Target, a DUF3168 domain-containing protein from a Chloroflexota bacterium: MAKVSSTVVAKDISVEVELRLPDADSTAEIVLNQALDFCAQKMELAGRQAVADRLREGDSDAYKYCHYSVGKHIADSLGALDRNVRAVYIADYDATPEDLCFGQGAPTSPIHLIVWVERKTRALDSLVEALDRALVKRYADIAGLDRLAYLLDVQVVDDTDVGNRIGYGALLTSLHNRPIKLWER

Starting minibinder, 69 residues: SLSTVLMMLPDVRRQQKIIKAEMRERAEAGEDGEDAAEANAKGEAMLKILDPEYQPLLQVLTIVANAMQ

Predicted structure:
Amino acid sequence: MAKVSSTVVAKDISVEVELRLPDADSTAEIVLNQALDFCAQKMELAGRQAVADRLREGDSDAYKYCHYSVGKHIADSLGALDRNVRAVYIADYDATPEDLCFGQGAPTSPIHLIVWVERKTRALDSLVEALDRALVKRYADIAGLDRLAYLLDVQVVDDTDVGNRIGYGALLTSLHNRPIKLWER
Amino acid sequence: SLSTVLMMLPDVRRQQKIIKAEMRERAEAGEDGEDAAEANAKGEAMLKILDPEYQPLLQVLTIVANAMQ
């Protein structure tokens, strides 16, 4: 009989673990660099350092553009890393500007994401926590913050929540305060 | 109102996250002794208060969002 099963199973497990766990710091670095580049483009600044200077000065628009870009790229990463993810949304519970600029423009204004999954898993919760911790570490340094407890406020909803309109699942199809879809499968 | 509950939910969540982050930071820094134990106990006590506050607000979100569909 051919002995195929044990080697293939070990390889599959190893690949899956490596994709989900080792990349949080790399992902955070890429996401934040992209946010600085996006903000520089939108505000017509010379580069990443000019954006960092605006963040350190408390420039509200710089925070709004950076937070949108972080949200968008985190949404893309979650969709790529977890096949249970059906869609990711961003919400601005105060106001919703149409020019890709979200939040109240302050470091204490988190990025509100709603992640729609087929099934809630501990693995997704761990991935989000790892990404948030990696983002916080780098973002606090870039923006010159003494303390930043978190950047991502992620609410996970499953097919039951969406189908039965429970909690944040109801909000996805609401006529009022509807979140903006950033990514979908 | 929908706007009111959507403002309240993130604020409760923010407080929970700050407490958990402080507890994590103390653990990662290797802080021990009476001061660290007291701070952790106060954090756990506050989470015990905040966790029950969150669920009723989610129920209100469900009710209000469905009433407005």

The binder meets the site with two helices. Helix 1 runs from the target's Leu171, His176 and Asn177, past Tyr93 and Tyr150, to Arg133 and Arg147. Helix 2 lies against the target's Arg165, Gly167 and Tyr168. All structures and binding outcomes here are computed; none is measured.

## Mutant 1

Leu6Ala/Arg13Phe/Arg24Glu underperforms the starting design by a wide margin in silico. No reliable pose emerges. Alanine is probably too small to replace Leu6 against the target's Tyr93, Leu171 and Asn177, and phenylalanine cannot make Arg13's hydrogen bonds to Gln155 and the Val154 backbone. Glu24 might suit the target's Arg133, but the three effects cannot be separated.

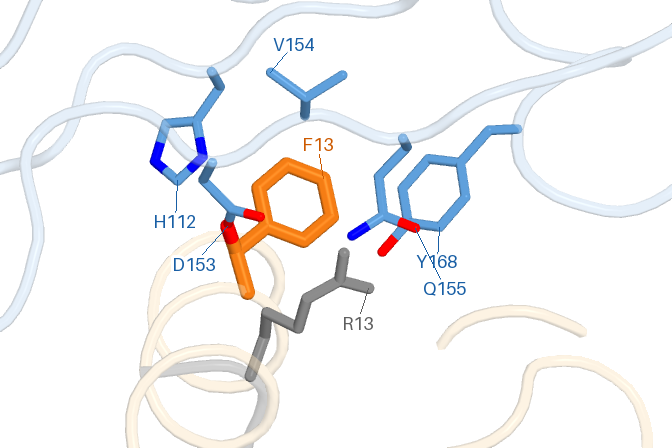
Arg13Phe near the target's Val154 and Gln155, with the old side chain gray, the new one orange and target residues blue. Dashes in these pictures mark polar contacts in a single prediction; the text goes by what most predictions agree on, which may be fewer bonds.

## Mutant 2

Leu6Asp/Pro10Thr is far less likely to bind, by the model, and cannot be placed with confidence. Aspartate brings charge to a largely hydrophobic patch, a plausible cost, while threonine replaces the proline resting on the target's His112.

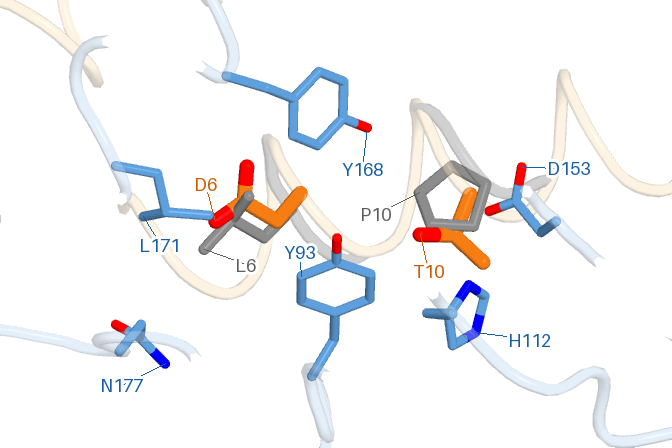
Leu6Asp/Pro10Thr laid onto the earlier pose, near the target's Tyr93, His112 and Leu171.

## Mutant 3

In silico, Ser3His/Arg13Asn underperforms heavily. Its pose is uncertain. Ser3 only grazes the target's Asn177, where histidine adds bulk, and asparagine may be too short to reach Arg13's partners.

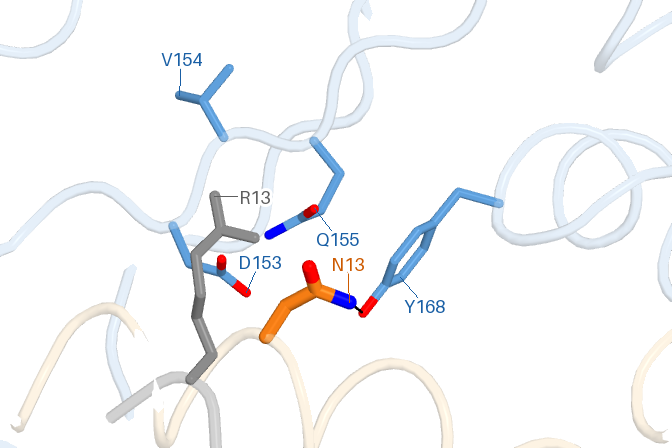
Arg13Asn near the target's Val154 and Gln155.

## Mutant 4

Glu25Gly performs about like the starting design in silico and is not kept. The salt bridge to the target's Arg147 disappears, while the binder's Thr62 gains packing on Ile166. That bridge appears dispensable.

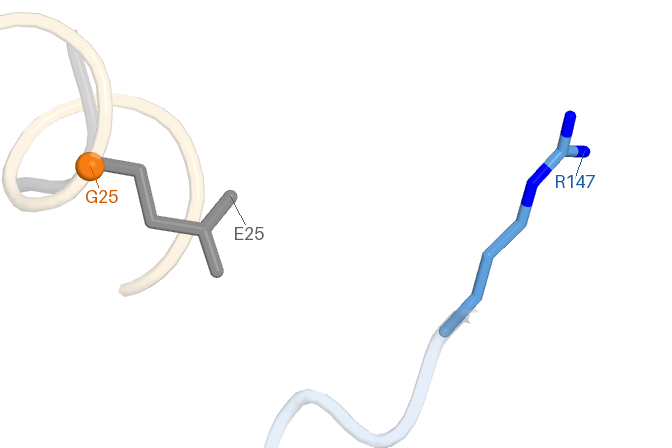
Glu25Gly beside the target's Arg147.

## Mutant 5

By the model, Arg14Leu/Ala21Thr is much less likely to bind. No dependable pose is found. Leucine shortens the side chain lying on the target's Tyr150, and branched threonine may crowd Ala21's contact with the target's Ala149. Either could be responsible.

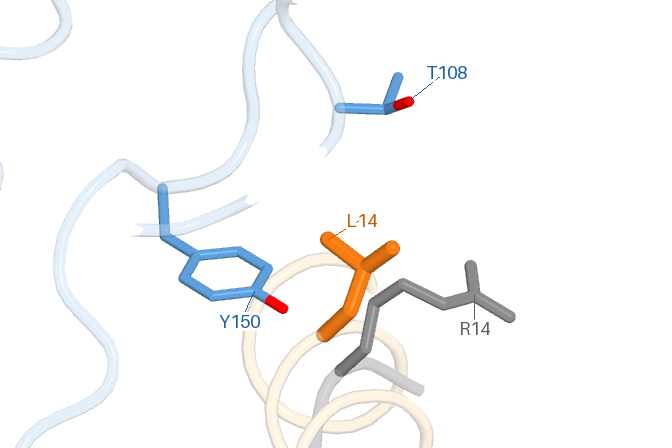
Arg14Leu laid onto the earlier pose, near the target's Thr108 and Tyr150.

## Mutant 6

Met7Gln outperforms the starting design in silico and becomes the best design so far. Methionine brushes the target's Tyr93 and Asp94, and glutamine brushes only Tyr93. A polar side chain may suit this edge of the interface, though the contacts do not explain the gain.

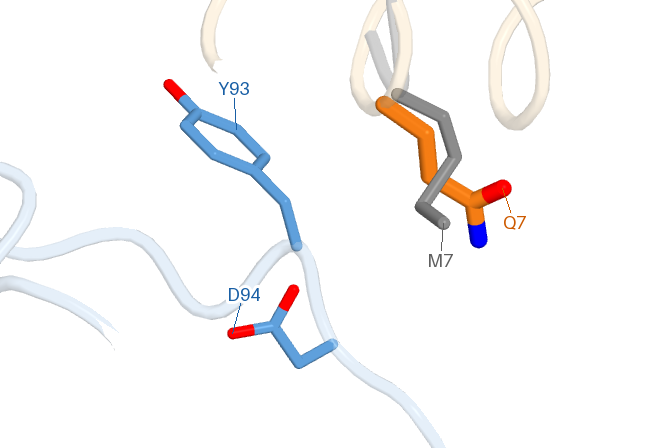
Met7Gln beside the target's Tyr93 and Asp94.

## Mutant 7

Glu28Trp/Asn66Gln greatly underperforms the best design so far in silico. Trp28 gives up the salt bridge to the target's Arg133, and the binder's Arg24 stops packing there too. Asn66 hydrogen-bonds to both the backbone and side chain of the target's Arg165; the longer Gln66 packs on it and bonds to the Asn164 and Arg165 backbones. New helix 1 packing on the target's Gln155 and Tyr150 evidently does not compensate.

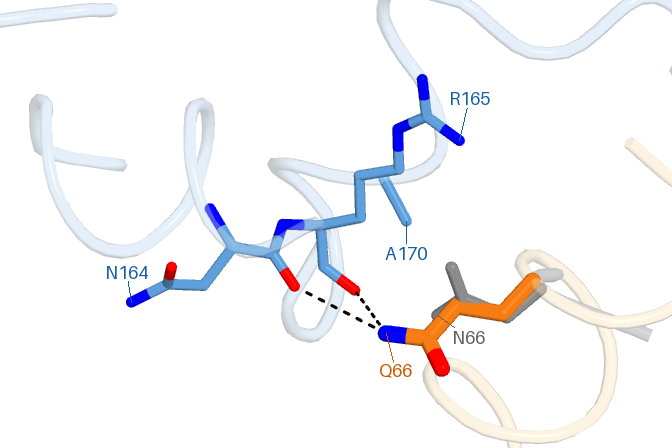
Asn66Gln beside the target's Asn164 and Arg165.

## Mutant 8

With Leu6Ile/Gln7Glu/Leu61Ala, binding is far less likely, by the model. The pose becomes unreliable. Isoleucine reshapes position 6, Glu7 adds negative charge near the target's Asp94, and Ala61 removes most of a side chain packed on the target's Gly167 and Tyr168. Any of these could contribute.

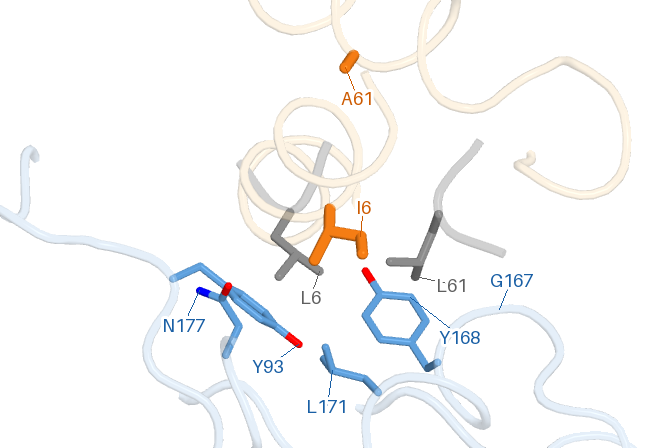
Leu6Ile and Leu61Ala laid onto the earlier pose, near the target's Tyr93, Gly167, Tyr168 and Leu171.

## Mutant 9

Leu6Ile/Glu25Arg/Ala65Asp underperforms severely in silico. Again there is no trustworthy pose. Besides the branched isoleucine, Arg25 turns attraction to the target's Arg147 into likely repulsion, and Asp65 adds bulk and charge where alanine sits close to the target's Arg165.

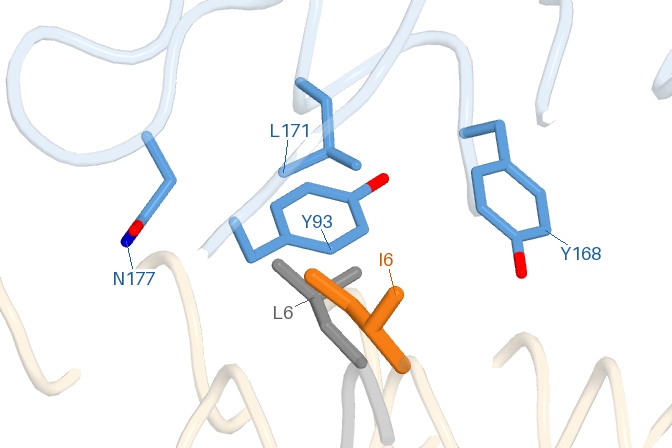
Leu6Ile among the target's Tyr93, Tyr168, Leu171 and Asn177.

## Mutant 10

Met68Leu is about as likely to bind as the best design so far, by the model, and is not kept. Both hydrophobic side chains pack on the target's His176. The binder's Arg13 loses its hydrogen bond to the Val154 backbone without evident cost.

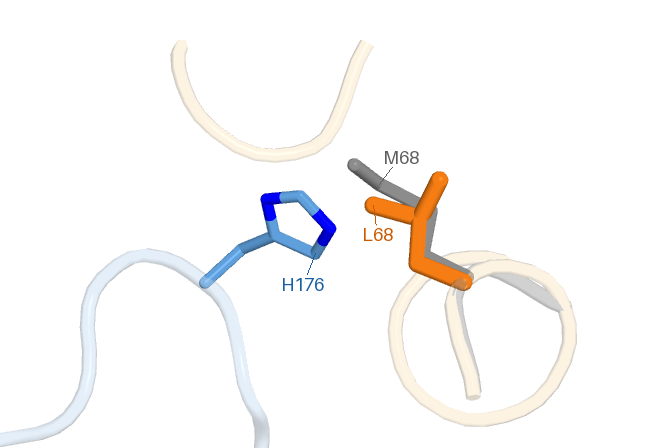
Met68Leu against the target's His176.

## Mutant 11

Leu6Phe underperforms by a large margin in silico. The ring keeps the target's Leu171 and Asn177 but loses Tyr93, and the binder's Leu2 comes off His176. New packing on the target's Ala149 and Ala170 does not rescue it. This lone change suggests that position 6 needs leucine's shape as well as its hydrophobicity, which fits the earlier mutants carrying alanine, aspartate or isoleucine.

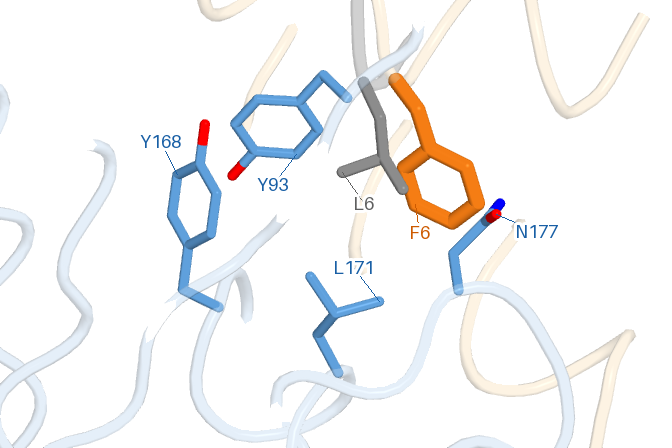
Leu6Phe among the target's Tyr93, Leu171 and Asn177.

## Mutant 12

Asp11Asn/Pro56Val is more likely to bind, by the model, and joins Gln7 in the best design so far. Neither position touches the target steadily, before or after, so contacts offer no explanation. Removing a charge or freeing helix 2 of a proline might help indirectly.

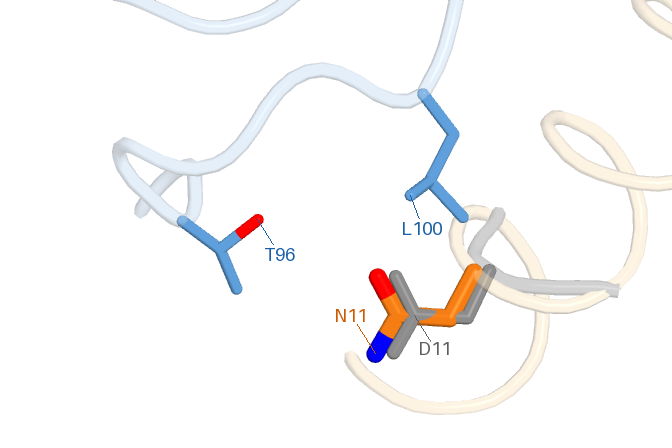
Asp11Asn with the target's Thr96 and Leu100.

## Mutant 13

Glu53Gln makes no appreciable difference in silico and is set aside. Neither side chain holds a contact with the target, so this charge seems unimportant.

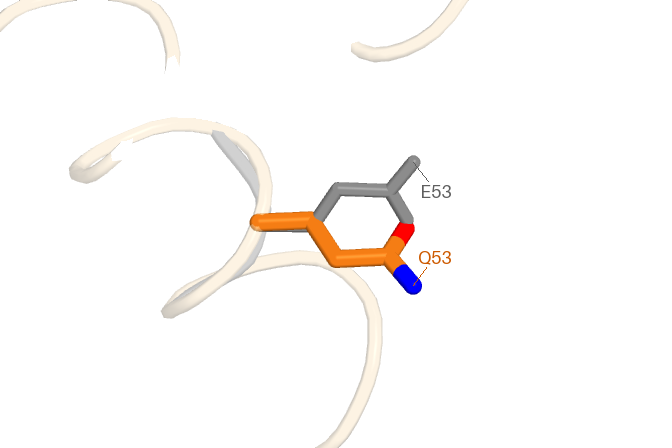
Glu53Gln, with no target residue close enough to draw.

## Mutant 14

The model makes Arg14Gln/Thr62Ile far less likely to bind. Its placement is uncertain. Glutamine offers less length to lay on the target's Tyr150, and isoleucine lacks the hydroxyl with which Thr62 can bond to the target's Gly167 backbone. Both Arg14 replacements come with another change, so its importance remains an inference.

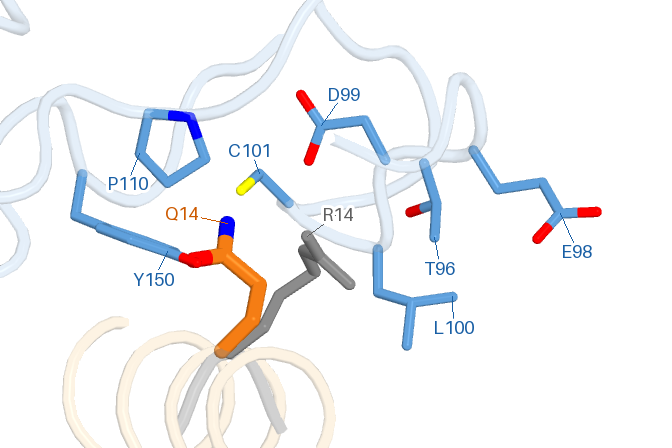
Arg14Gln laid onto the earlier pose, near the target's Asp99, Leu100 and Tyr150.

## Mutant 15

Pro10Ala/Tyr54Phe/Met68Leu outperforms the best design so far in silico, and all three changes carry forward. Pro10 packs on the target's Tyr93 and His112, whereas Ala10 keeps only Tyr93. Phe54 loses tyrosine's hydrogen bond to the target's Gln155, and Leu68 stays on His176. The binder's Ser3 gains a hydrogen bond to Asn177. Alanine may make helix 1 more regular, and Met68Leu alone was neutral earlier, but no single change can take the credit.

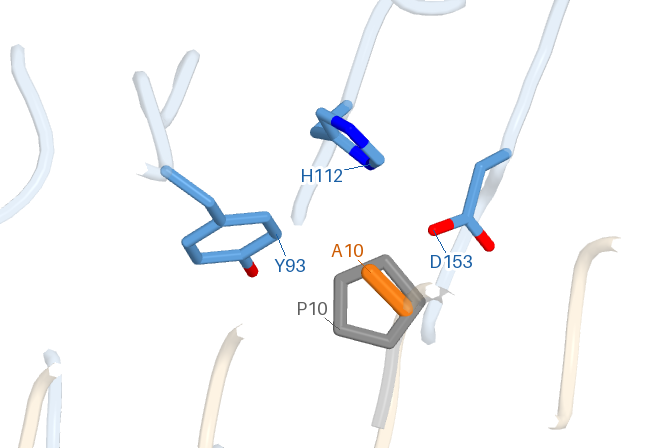
Pro10Ala near the target's Tyr93 and His112.

## Mutant 16

Glu28Ala leaves the modelled likelihood of binding about the same and is not kept. It removes the salt bridge to the target's Arg133, suggesting that mutant 7 suffers from tryptophan's bulk or from Gln66 more than from losing this bridge.

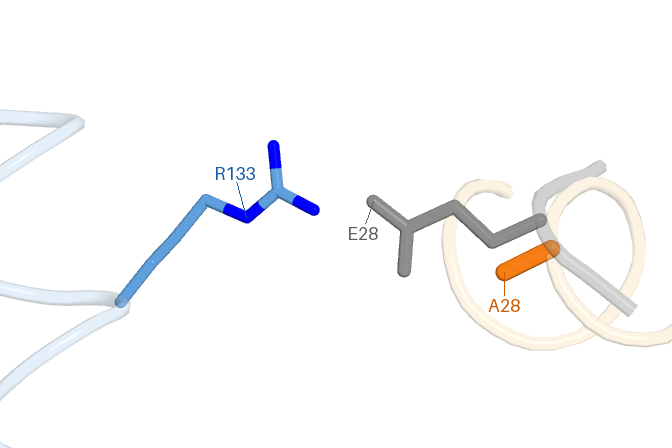
Glu28Ala beside the target's Arg133.

## Mutant 17

Arg24Phe/Ala65Gln/Leu68Glu underperforms in silico. Phe24 packs on the target's Arg133 without arginine's like charge. Gln65 improves on alanine's glancing contacts, packing on the target's Ala170 and Leu171 and hydrogen-bonding to Ser174, and the binder's Arg13 gains a bond to Gln155. However, Glu68 hardly reaches the target's His176, the binder's Leu2 leaves it too, and Ser3 and Leu6 lose Asn177. Loosening this end plausibly outweighs the gains.

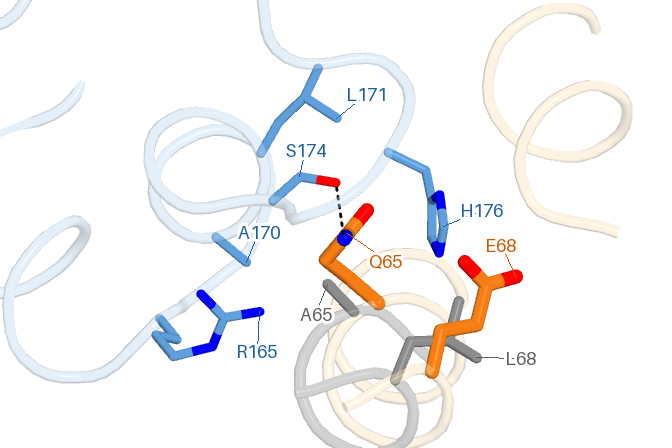
Ala65Gln and Leu68Glu near the target's Ala170, Leu171, Ser174 and His176.

## What the target wants

Mutant 15 is the best overall, far outperforming the start in silico with a confidently predicted interface. It carries Met7Gln/Pro10Ala/Asp11Asn/Tyr54Phe/Pro56Val/Met68Leu.

Final sequence: SLSTVLQMLANVRRQQKIIKAEMRERAEAGEDGEDAAEANAKGEAMLKILDPEFQVLLQVLTIVANALQ

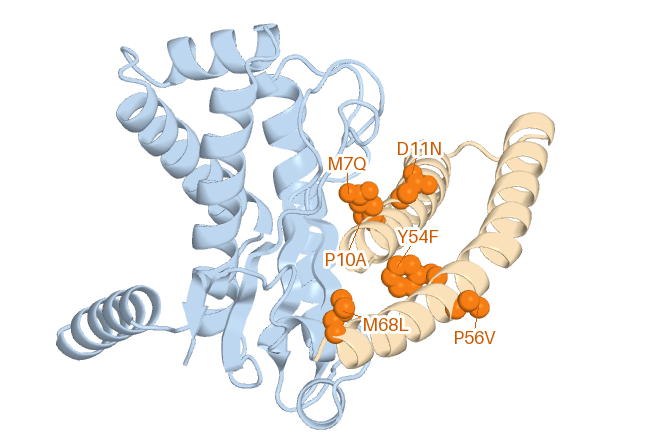
The final complex, with the target pale blue, the binder pale orange and side chains that differ from the start as orange spheres.

The predictions favor a closely fitted hydrophobic cluster: binder Leu6 on the target's Tyr93, Leu171 and Asn177, with Leu2 and leucine or methionine at 68 on His176. The binder's Leu9, Leu58 and Leu61 cover the target's Tyr168, though none is tested alone.

Around this cluster, the favored design has Gln7 hydrogen-bonded to the target's Asp94 backbone, the long Arg14 and Lys17 on Tyr150, small Ala21 on Ala149, and polar Thr62, Asn66 and Gln69 bonding to Gly167 or Arg165. It also drops the prolines at 10 and 56. Evidence for most of these comes from combined changes or contacts alone.

The salt bridges from binder positions 25 and 28 each appear optional. The predictions argue most clearly against replacing Leu6, and more tentatively against replacing Arg13 or Arg14, putting a charge at 68, or adding contacts at the expense of those on the target's His176 and Asn177.